The starting design is a 113-residue nanobody that sits with all three CDR loops against the strands and adjoining loops of its target, the molybdopterin synthase sulfur carrier subunit of an Alphaproteobacteria bacterium. All structures and binding effects described here are computed rather than measured.

Target sequence: MPDITIHIQFYGAFRKFGASQSITLASGSNVTQVKQALSETLGALVHDSVLANDNAVLPNSYVFEEDAILCILPPVCGG

Starting design: QVQLVESGGGLVQPGRSLRLSCAASGYTLRNYMTAWYRQAPGKQRELVASIFVFGFIDYADSVKGRFTISRDNGKNTVYLQMNSLKPEDTAVYYCNVELGKYWGQGTQVTVSS

Here is the predicted structure of the unmutated complex.
Amino acid sequence: MPDITIHIQFYGAFRKFGASQSITLASGSNVTQVKQALSETLGALVHDSVLANDNAVLPNSYVFEEDAILCILPPVCGG
Amino acid sequence: QVQLVESGGGLVQPGRSLRLSCAASGYTLRNYMTAWYRQAPGKQRELVASIFVFGFIDYADSVKGRFTISRDNGKNTVYLQMNSLKPEDTAVYYCNVELGKYWGQGTQVTVSS
Repeated sequence: MPDITIHIQFYGAFRKFGASQSITLASGSNVTQVKQALSETLGALVHDSVLANDNAVLPNSYVFEEDAILCILPPVCGG
Repeated sequence: QVQLVESGGGLVQPGRSLRLSCAASGYTLRNYMTAWYRQAPGKQRELVASIFVFGFIDYADSVKGRFTISRDNGKNTVYLQMNSLKPEDTAVYYCNVELGKYWGQGTQVTVSS
């Protein structure tokens, strides 16, 4: 399986960690696996976070087959 | 082709207000997130405000309580209401869609006495 790059832009409370981060995962990885990789640098806040693209919130089962640019949003009270 | 046109910038005194507009063509703003960025001379471009389809709105700490992002879907336009302007708000303001892919030409905001 080829590797893919997921570029994650940080919003809300995540801005204290910087502007963005890129991770490399196998093609076919889902949102849960992306969050697991992110938690190594962003910590426990990731577990209640939401990943979104520019259009919609992505469910945990969403699968990435190509490079993507995403947003990570803080839990529930992200405003 | 996607086109974003910012407008509403100008020279104003500290404490005054401006309203920026980002009008889009070839791209439907109501279905996608839009962000405002700004870049002051000699500084990196910074995220100022973002508005998501599902209602999440985010602001940089330096503008919270003073700036308001909004969207008029009928006009396919996103706005940035900037109140209580300060000299440190001086910058070129850019509208951005598709998470950094498409940018407008920018509109200059200068806050000076």

Numbering is sequential along each chain, with no antibody scheme applied. In CDR2, F52, F54 and F56 cover a largely nonpolar surface around target L73, while binder D58 forms a salt bridge with target R15. CDR1 follows the target loop bearing D54 and N55. In CDR3, E98 lies near target D54, and L99 rests against target D54, I69 and C71. This design is the initial baseline, and a variant replaces the baseline only by improving on it.

The R30G/V53I/F54G/E98R mutant is predicted to bind far less avidly than the baseline. It has no reliable pose, so only the old contacts can be interpreted. Binder F54 covers target A52, A56, V57 and L73, which glycine cannot do. Losing that ring is a plausible cause, although four simultaneous mutations leave the attribution open.

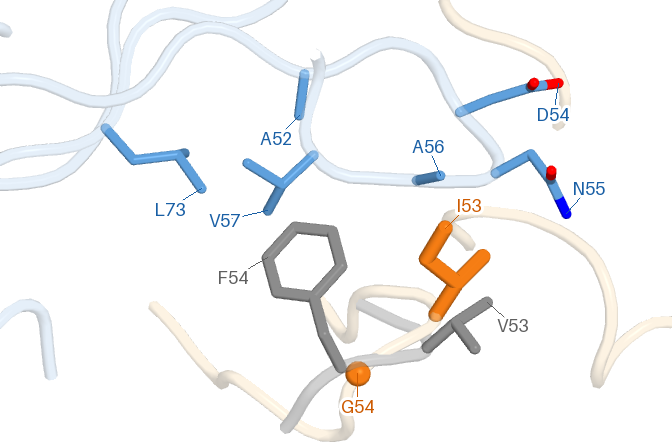
F54G and V53I are laid onto the baseline pose near target A52, N55 and L73, with old side chains gray, new ones orange and target residues blue. Only one of the repeated predictions is pictured each time, with dashes for its possible hydrogen bonds; only those that persist from model to model count as bonds in the text.

With Y32W/F52Y/Y59W/L99S in place, the binder is expected to bind much worse, and its placement is again uncertain. Serine is small and polar, a poor substitute for the leucine against target I69 and C71. The altered rings at binder positions 32 and 52 may also disturb existing packing.

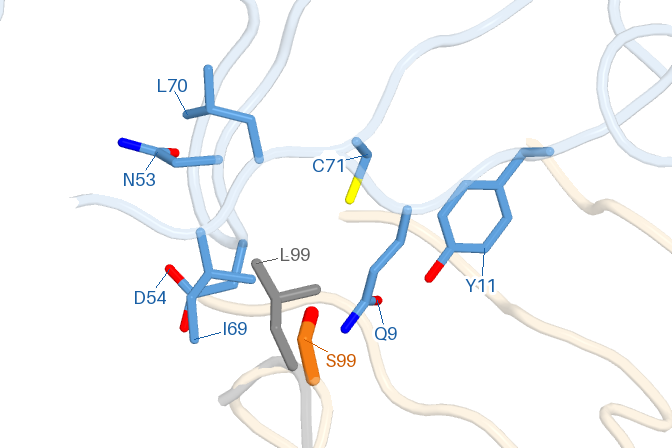
L99S is laid onto the baseline pose beside target D54, I69 and C71.

In the model, F56Y appears to leave the binder about as good at binding as before. Tyrosine keeps the contacts with target L73 and P74 and also reaches V76. The position seems to tolerate a hydroxyl without profiting from it, and the mutation is not carried forward here.

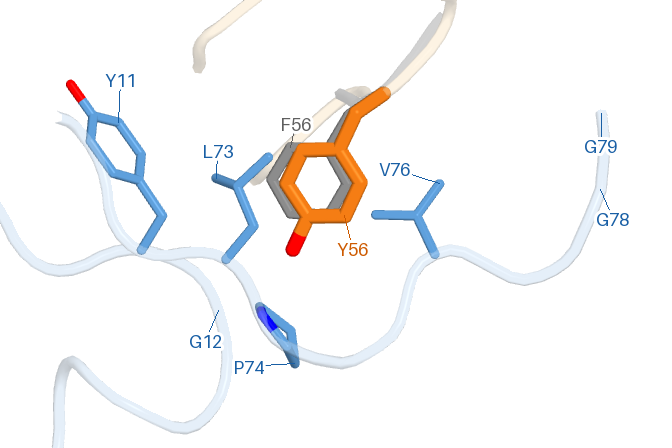
F56Y is shown with target L73, P74 and V76.

The Y27L/S50R/F54W/D58R variant is computed to bind far more weakly, with no dependable pose. In the baseline, binder D58 touches target Y11, hydrogen bonds to the backbone of G12 and pairs with R15. Arginine would turn that attraction into repulsion, a likely liability, though the bulkier residues at binder positions 50 and 54 could contribute.

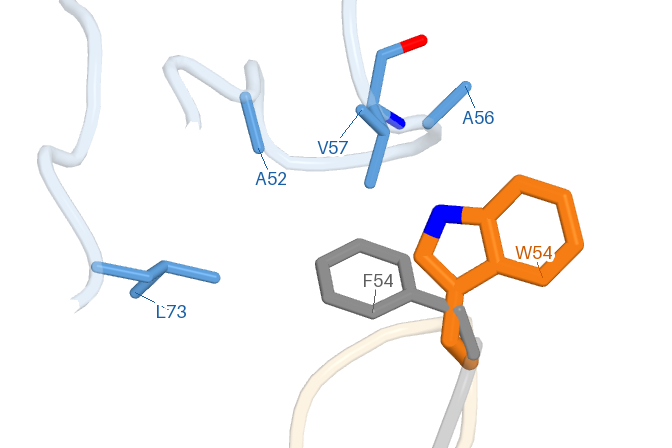
F54W is laid onto the baseline pose among target A52, A56, V57 and L73.

M33P/F54G/G55S/I57T strongly disfavors predicted binding, and the complex cannot be modelled with confidence. Binder M33 shares a main-chain hydrogen bond with target D54, an arrangement that proline, rigid and lacking an amide hydrogen, could disrupt. The binder's F54 ring is also removed, so the causes cannot be separated.

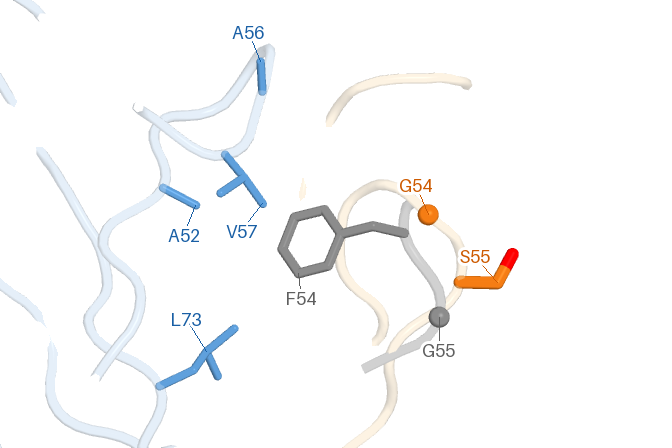
F54G and G55S are shown with target A52, A56, V57 and L73.

The M33A variant's predicted affinity sinks far below the baseline. This mutation alone is enough to leave the pose unresolved. Methionine lies against target Y11 and D54, and since alanine could in principle keep the backbone hydrogen bond, the result suggests that side-chain bulk matters here.

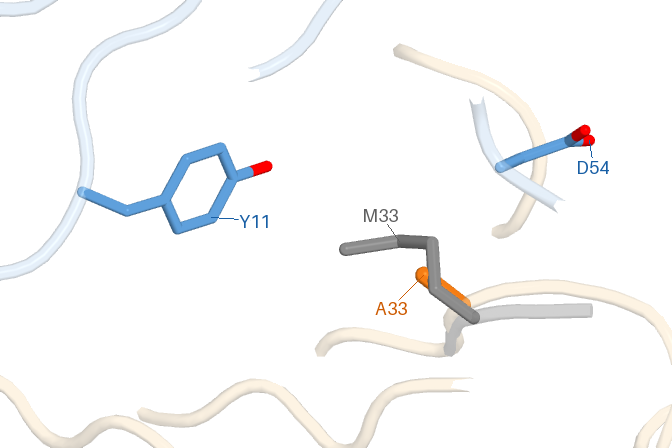
M33A is laid onto the baseline pose next to target Y11 and D54.

The M33I/F54G/E98R/K101R mutant is expected to bind less avidly than the baseline. Arginine at binder position 98 could complement target D54, but it comes with the loss of the binder's F54 ring and a beta-branched residue at position 33. Without a trustworthy pose, contacts cannot explain why the decline is milder than in the other F54G variants.

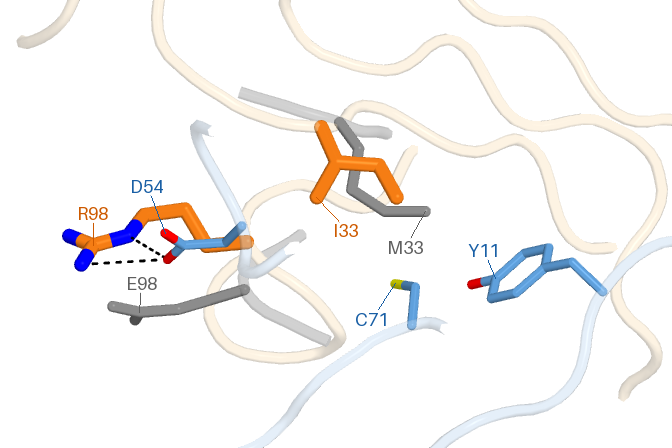
M33I and E98R are shown with target Y11, D54 and C71.

With E98K in place, the binder is predicted to bind far better. Glutamate holds a negative charge close to target D54, whereas lysine forms a salt bridge with it, so one mutation apparently exchanges repulsion for attraction. Elsewhere, binder S50 settles against target Y11, and the backbone of binder Y59 gains a hydrogen bond to target R15. This variant becomes the baseline.

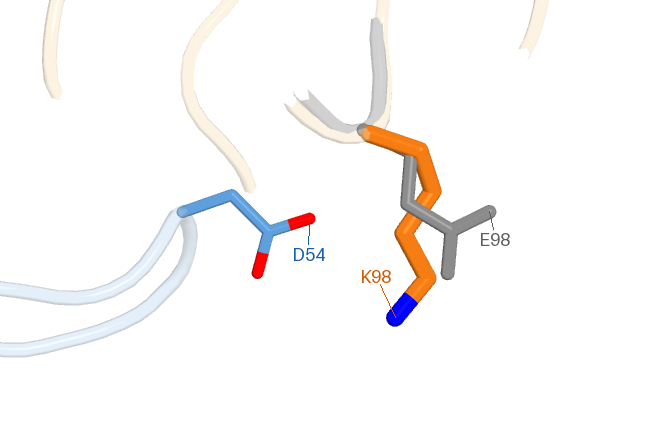
E98K is shown with target D54.

In the model, N31Y/S50L/F52W/D58Y appears to leave the binder much worse at binding, and no convincing pose emerges. All four mutations enlarge side chains at the interface, three of them around target Y11, which may cause crowding. D58Y also removes the charge that pairs with target R15.

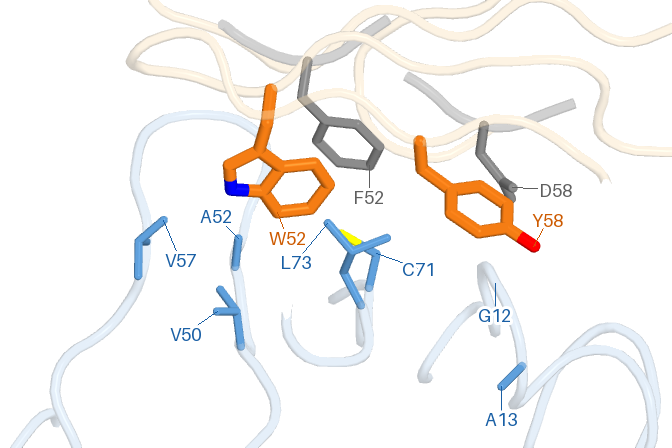
F52W and D58Y are shown with target G12, C71 and L73.

The M33L/V53N/F56Y/L99F variant is computed to bind more strongly than the baseline. Binder F99 keeps leucine's packing against target D54, I69 and C71 and extends it to target Q9 and N53, although a backbone hydrogen bond to Q9 disappears. The binder's own N53 hydrogen bonds to the backbone of target N55, which valine only grazes. Binder L33 preserves the main-chain bond to target D54, but it and binder L47 no longer pack against target Y11. Binder Y56 stays on target L73 and P74. The broader aromatic contact and new hydrogen bond are plausible sources of the gain, though neither is isolated. All four mutations join E98K in the baseline.

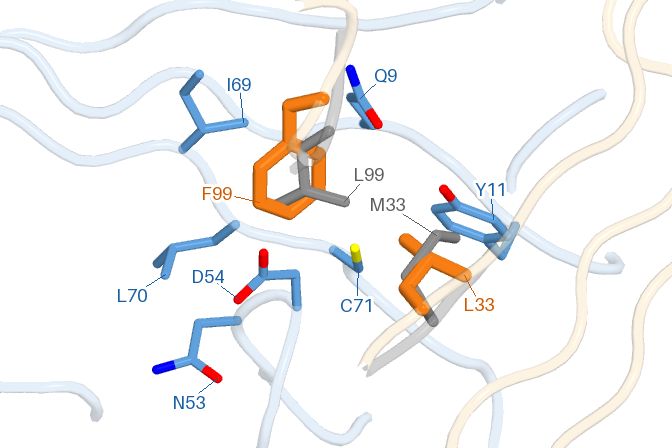
L99F and M33L are shown with target Q9, Y11, D54, I69 and C71.

N53Y/Y56H/Y59D/F99N heavily disfavors binding in the prediction. Binder N99 retains only target I69 from the broad patch under phenylalanine, and binder H56 trades target P74 for V76. Binder D59 keeps its backbone bond to target R15. Binder Y53 makes new hydrogen bonds to the target backbone, yet binder N31 loses its bond to target N55, and binder F54 leaves target A52 and A56. The new contacts apparently cannot repay these losses.

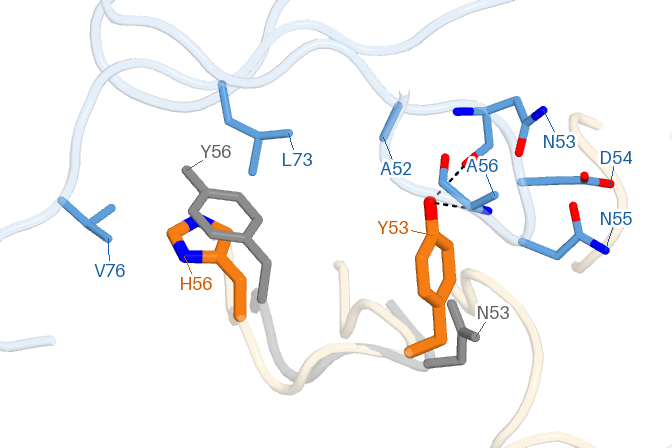
N53Y and Y56H are shown with target N53, N55, A56, L73 and V76.

The L33M/N53V/Y56F/K98R variant's modelled affinity falls below the baseline. Three mutations restore starting residues: binder M33 regains target Y11, F56 keeps the same partners, and V53 touches target N55 without hydrogen bonding to it. Binder R98 still pairs with target D54. The missing hydrogen bond is a reasonable explanation, but a preference for lysine over arginine cannot be excluded.

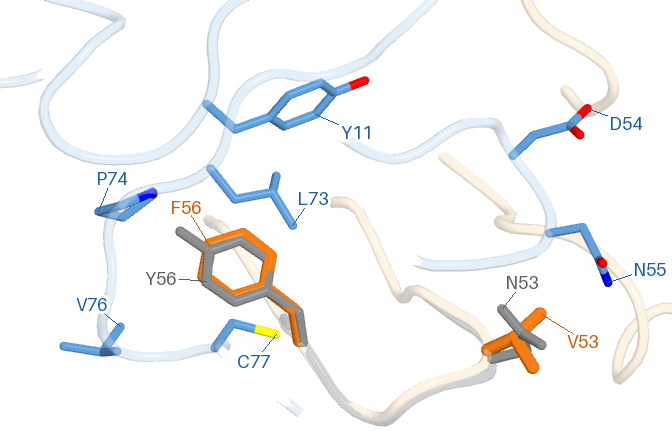
Y56F and N53V are shown with target N55, L73 and P74.

The F52T mutant is predicted to bind far less avidly than the baseline. Phenylalanine spans target Y11, C71 and L73, whereas threonine makes no lasting contact. Binder L47, F54 and F99 pick up other contacts without rescuing the design, which suggests that the surface beneath position 52 needs a large nonpolar side chain.

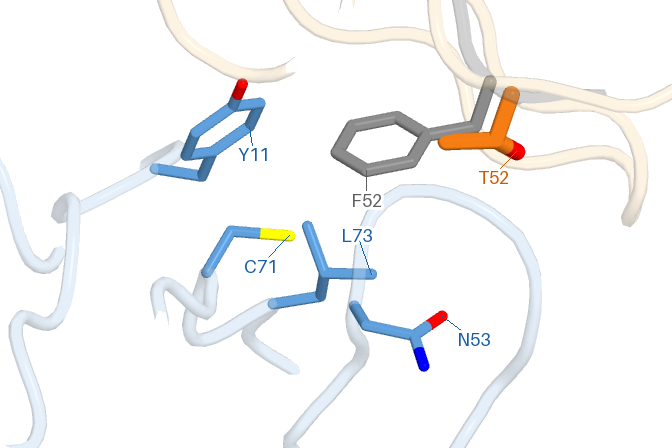
F52T is shown with target Y11, C71 and L73.

With Y27P/Y32F/S50T/K98L in place, the binder is expected to bind much worse. Leucine cannot form the salt bridge to target D54, and CDR1 loosens: F32 only brushes that aspartate, while N31 and L33 lose their backbone hydrogen bonds to the target. Binder T50 does pack against target Y11, but the weakened hold on the target's D54 and N55 probably dominates.

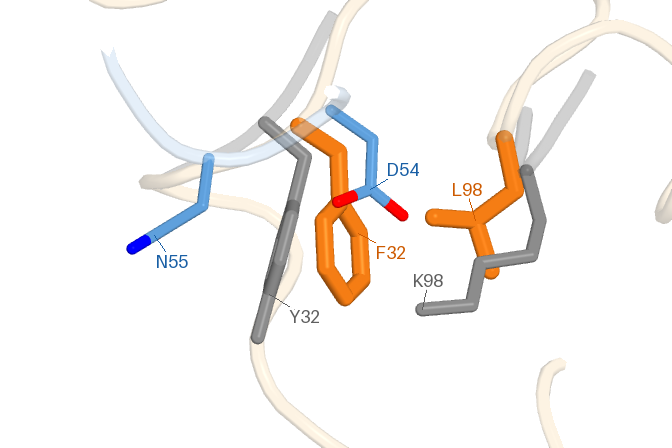
Y32F and K98L are shown with target D54 and N55.

In the model, R30E appears to leave binding essentially unchanged. Neither arginine nor glutamate engages the target consistently, which probably explains why charge reversal matters so little here compared with binder position 98. The baseline keeps R30.

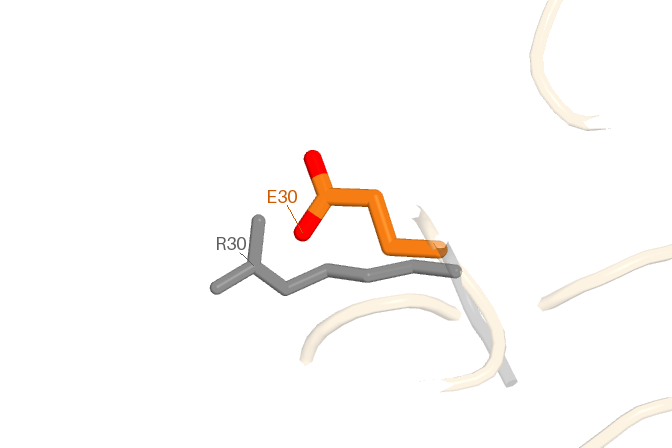
R30E is shown with no target residue close enough to draw.

The T34V variant is computed to bind about as strongly as the baseline and is not adopted. Valine replaces threonine's hydroxyl with a methyl group, and although the position adjoins binder L33, neither side chain maintains contact with the target.

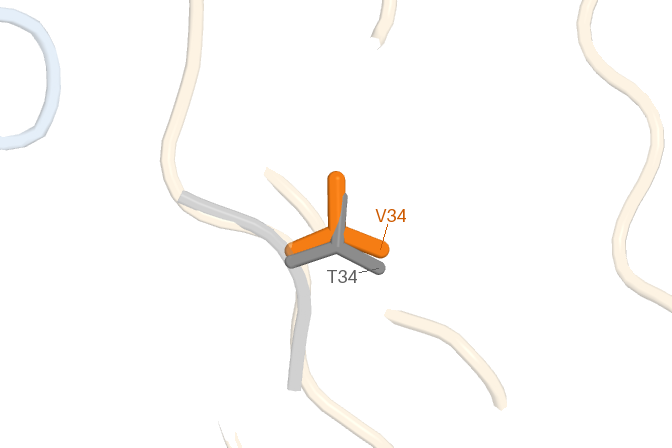
T34V is shown with no target residue within drawing range.

The best design overall is therefore M33L/V53N/F56Y/E98K/L99F. Its predicted binding is far better than that of the starting design, and its interface is modelled with moderate confidence. The framework also approaches target R15, where binder D61 forms a salt bridge and binder K64 places a like charge nearby.

Final design: QVQLVESGGGLVQPGRSLRLSCAASGYTLRNYLTAWYRQAPGKQRELVASIFNFGYIDYADSVKGRFTISRDNGKNTVYLQMNSLKPEDTAVYYCNVKFGKYWGQGTQVTVSS

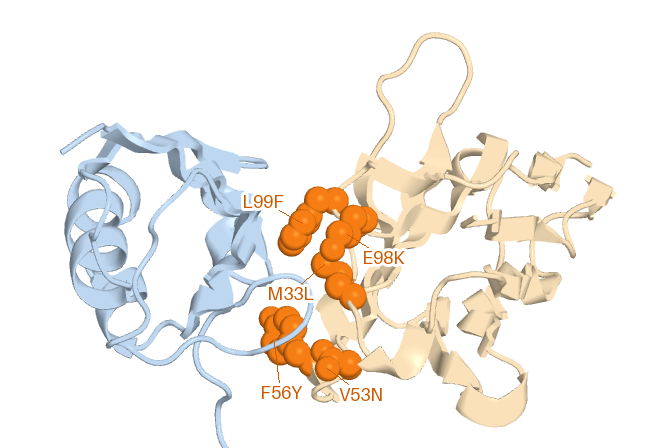
The final complex is shown with the target pale blue, the binder pale orange and side chains that differ from the start as orange spheres.

The predictions favor a binder that complements the charge of target D54 and covers the neighboring nonpolar surface. Single mutations give the clearest evidence: lysine over glutamate at binder position 98, phenylalanine over threonine at 52, and more bulk than alanine at 33, where methionine and leucine both preserve the backbone bond to target D54. Combined mutations point, less certainly, to binder F99 over target I69 and C71, binder N53 beside the backbone of target N55, binder F54 over target A52 and V57, and binder D58 opposite target R15. Binder position 56 accepts phenylalanine or tyrosine, and the single mutations at 30 and 34 make little difference. The predictions argue against shrinking the hydrophobic contact residues, introducing like charges at binder position 98 or, probably, 58, and gaining new contacts at the expense of CDR1's backbone hydrogen bonds.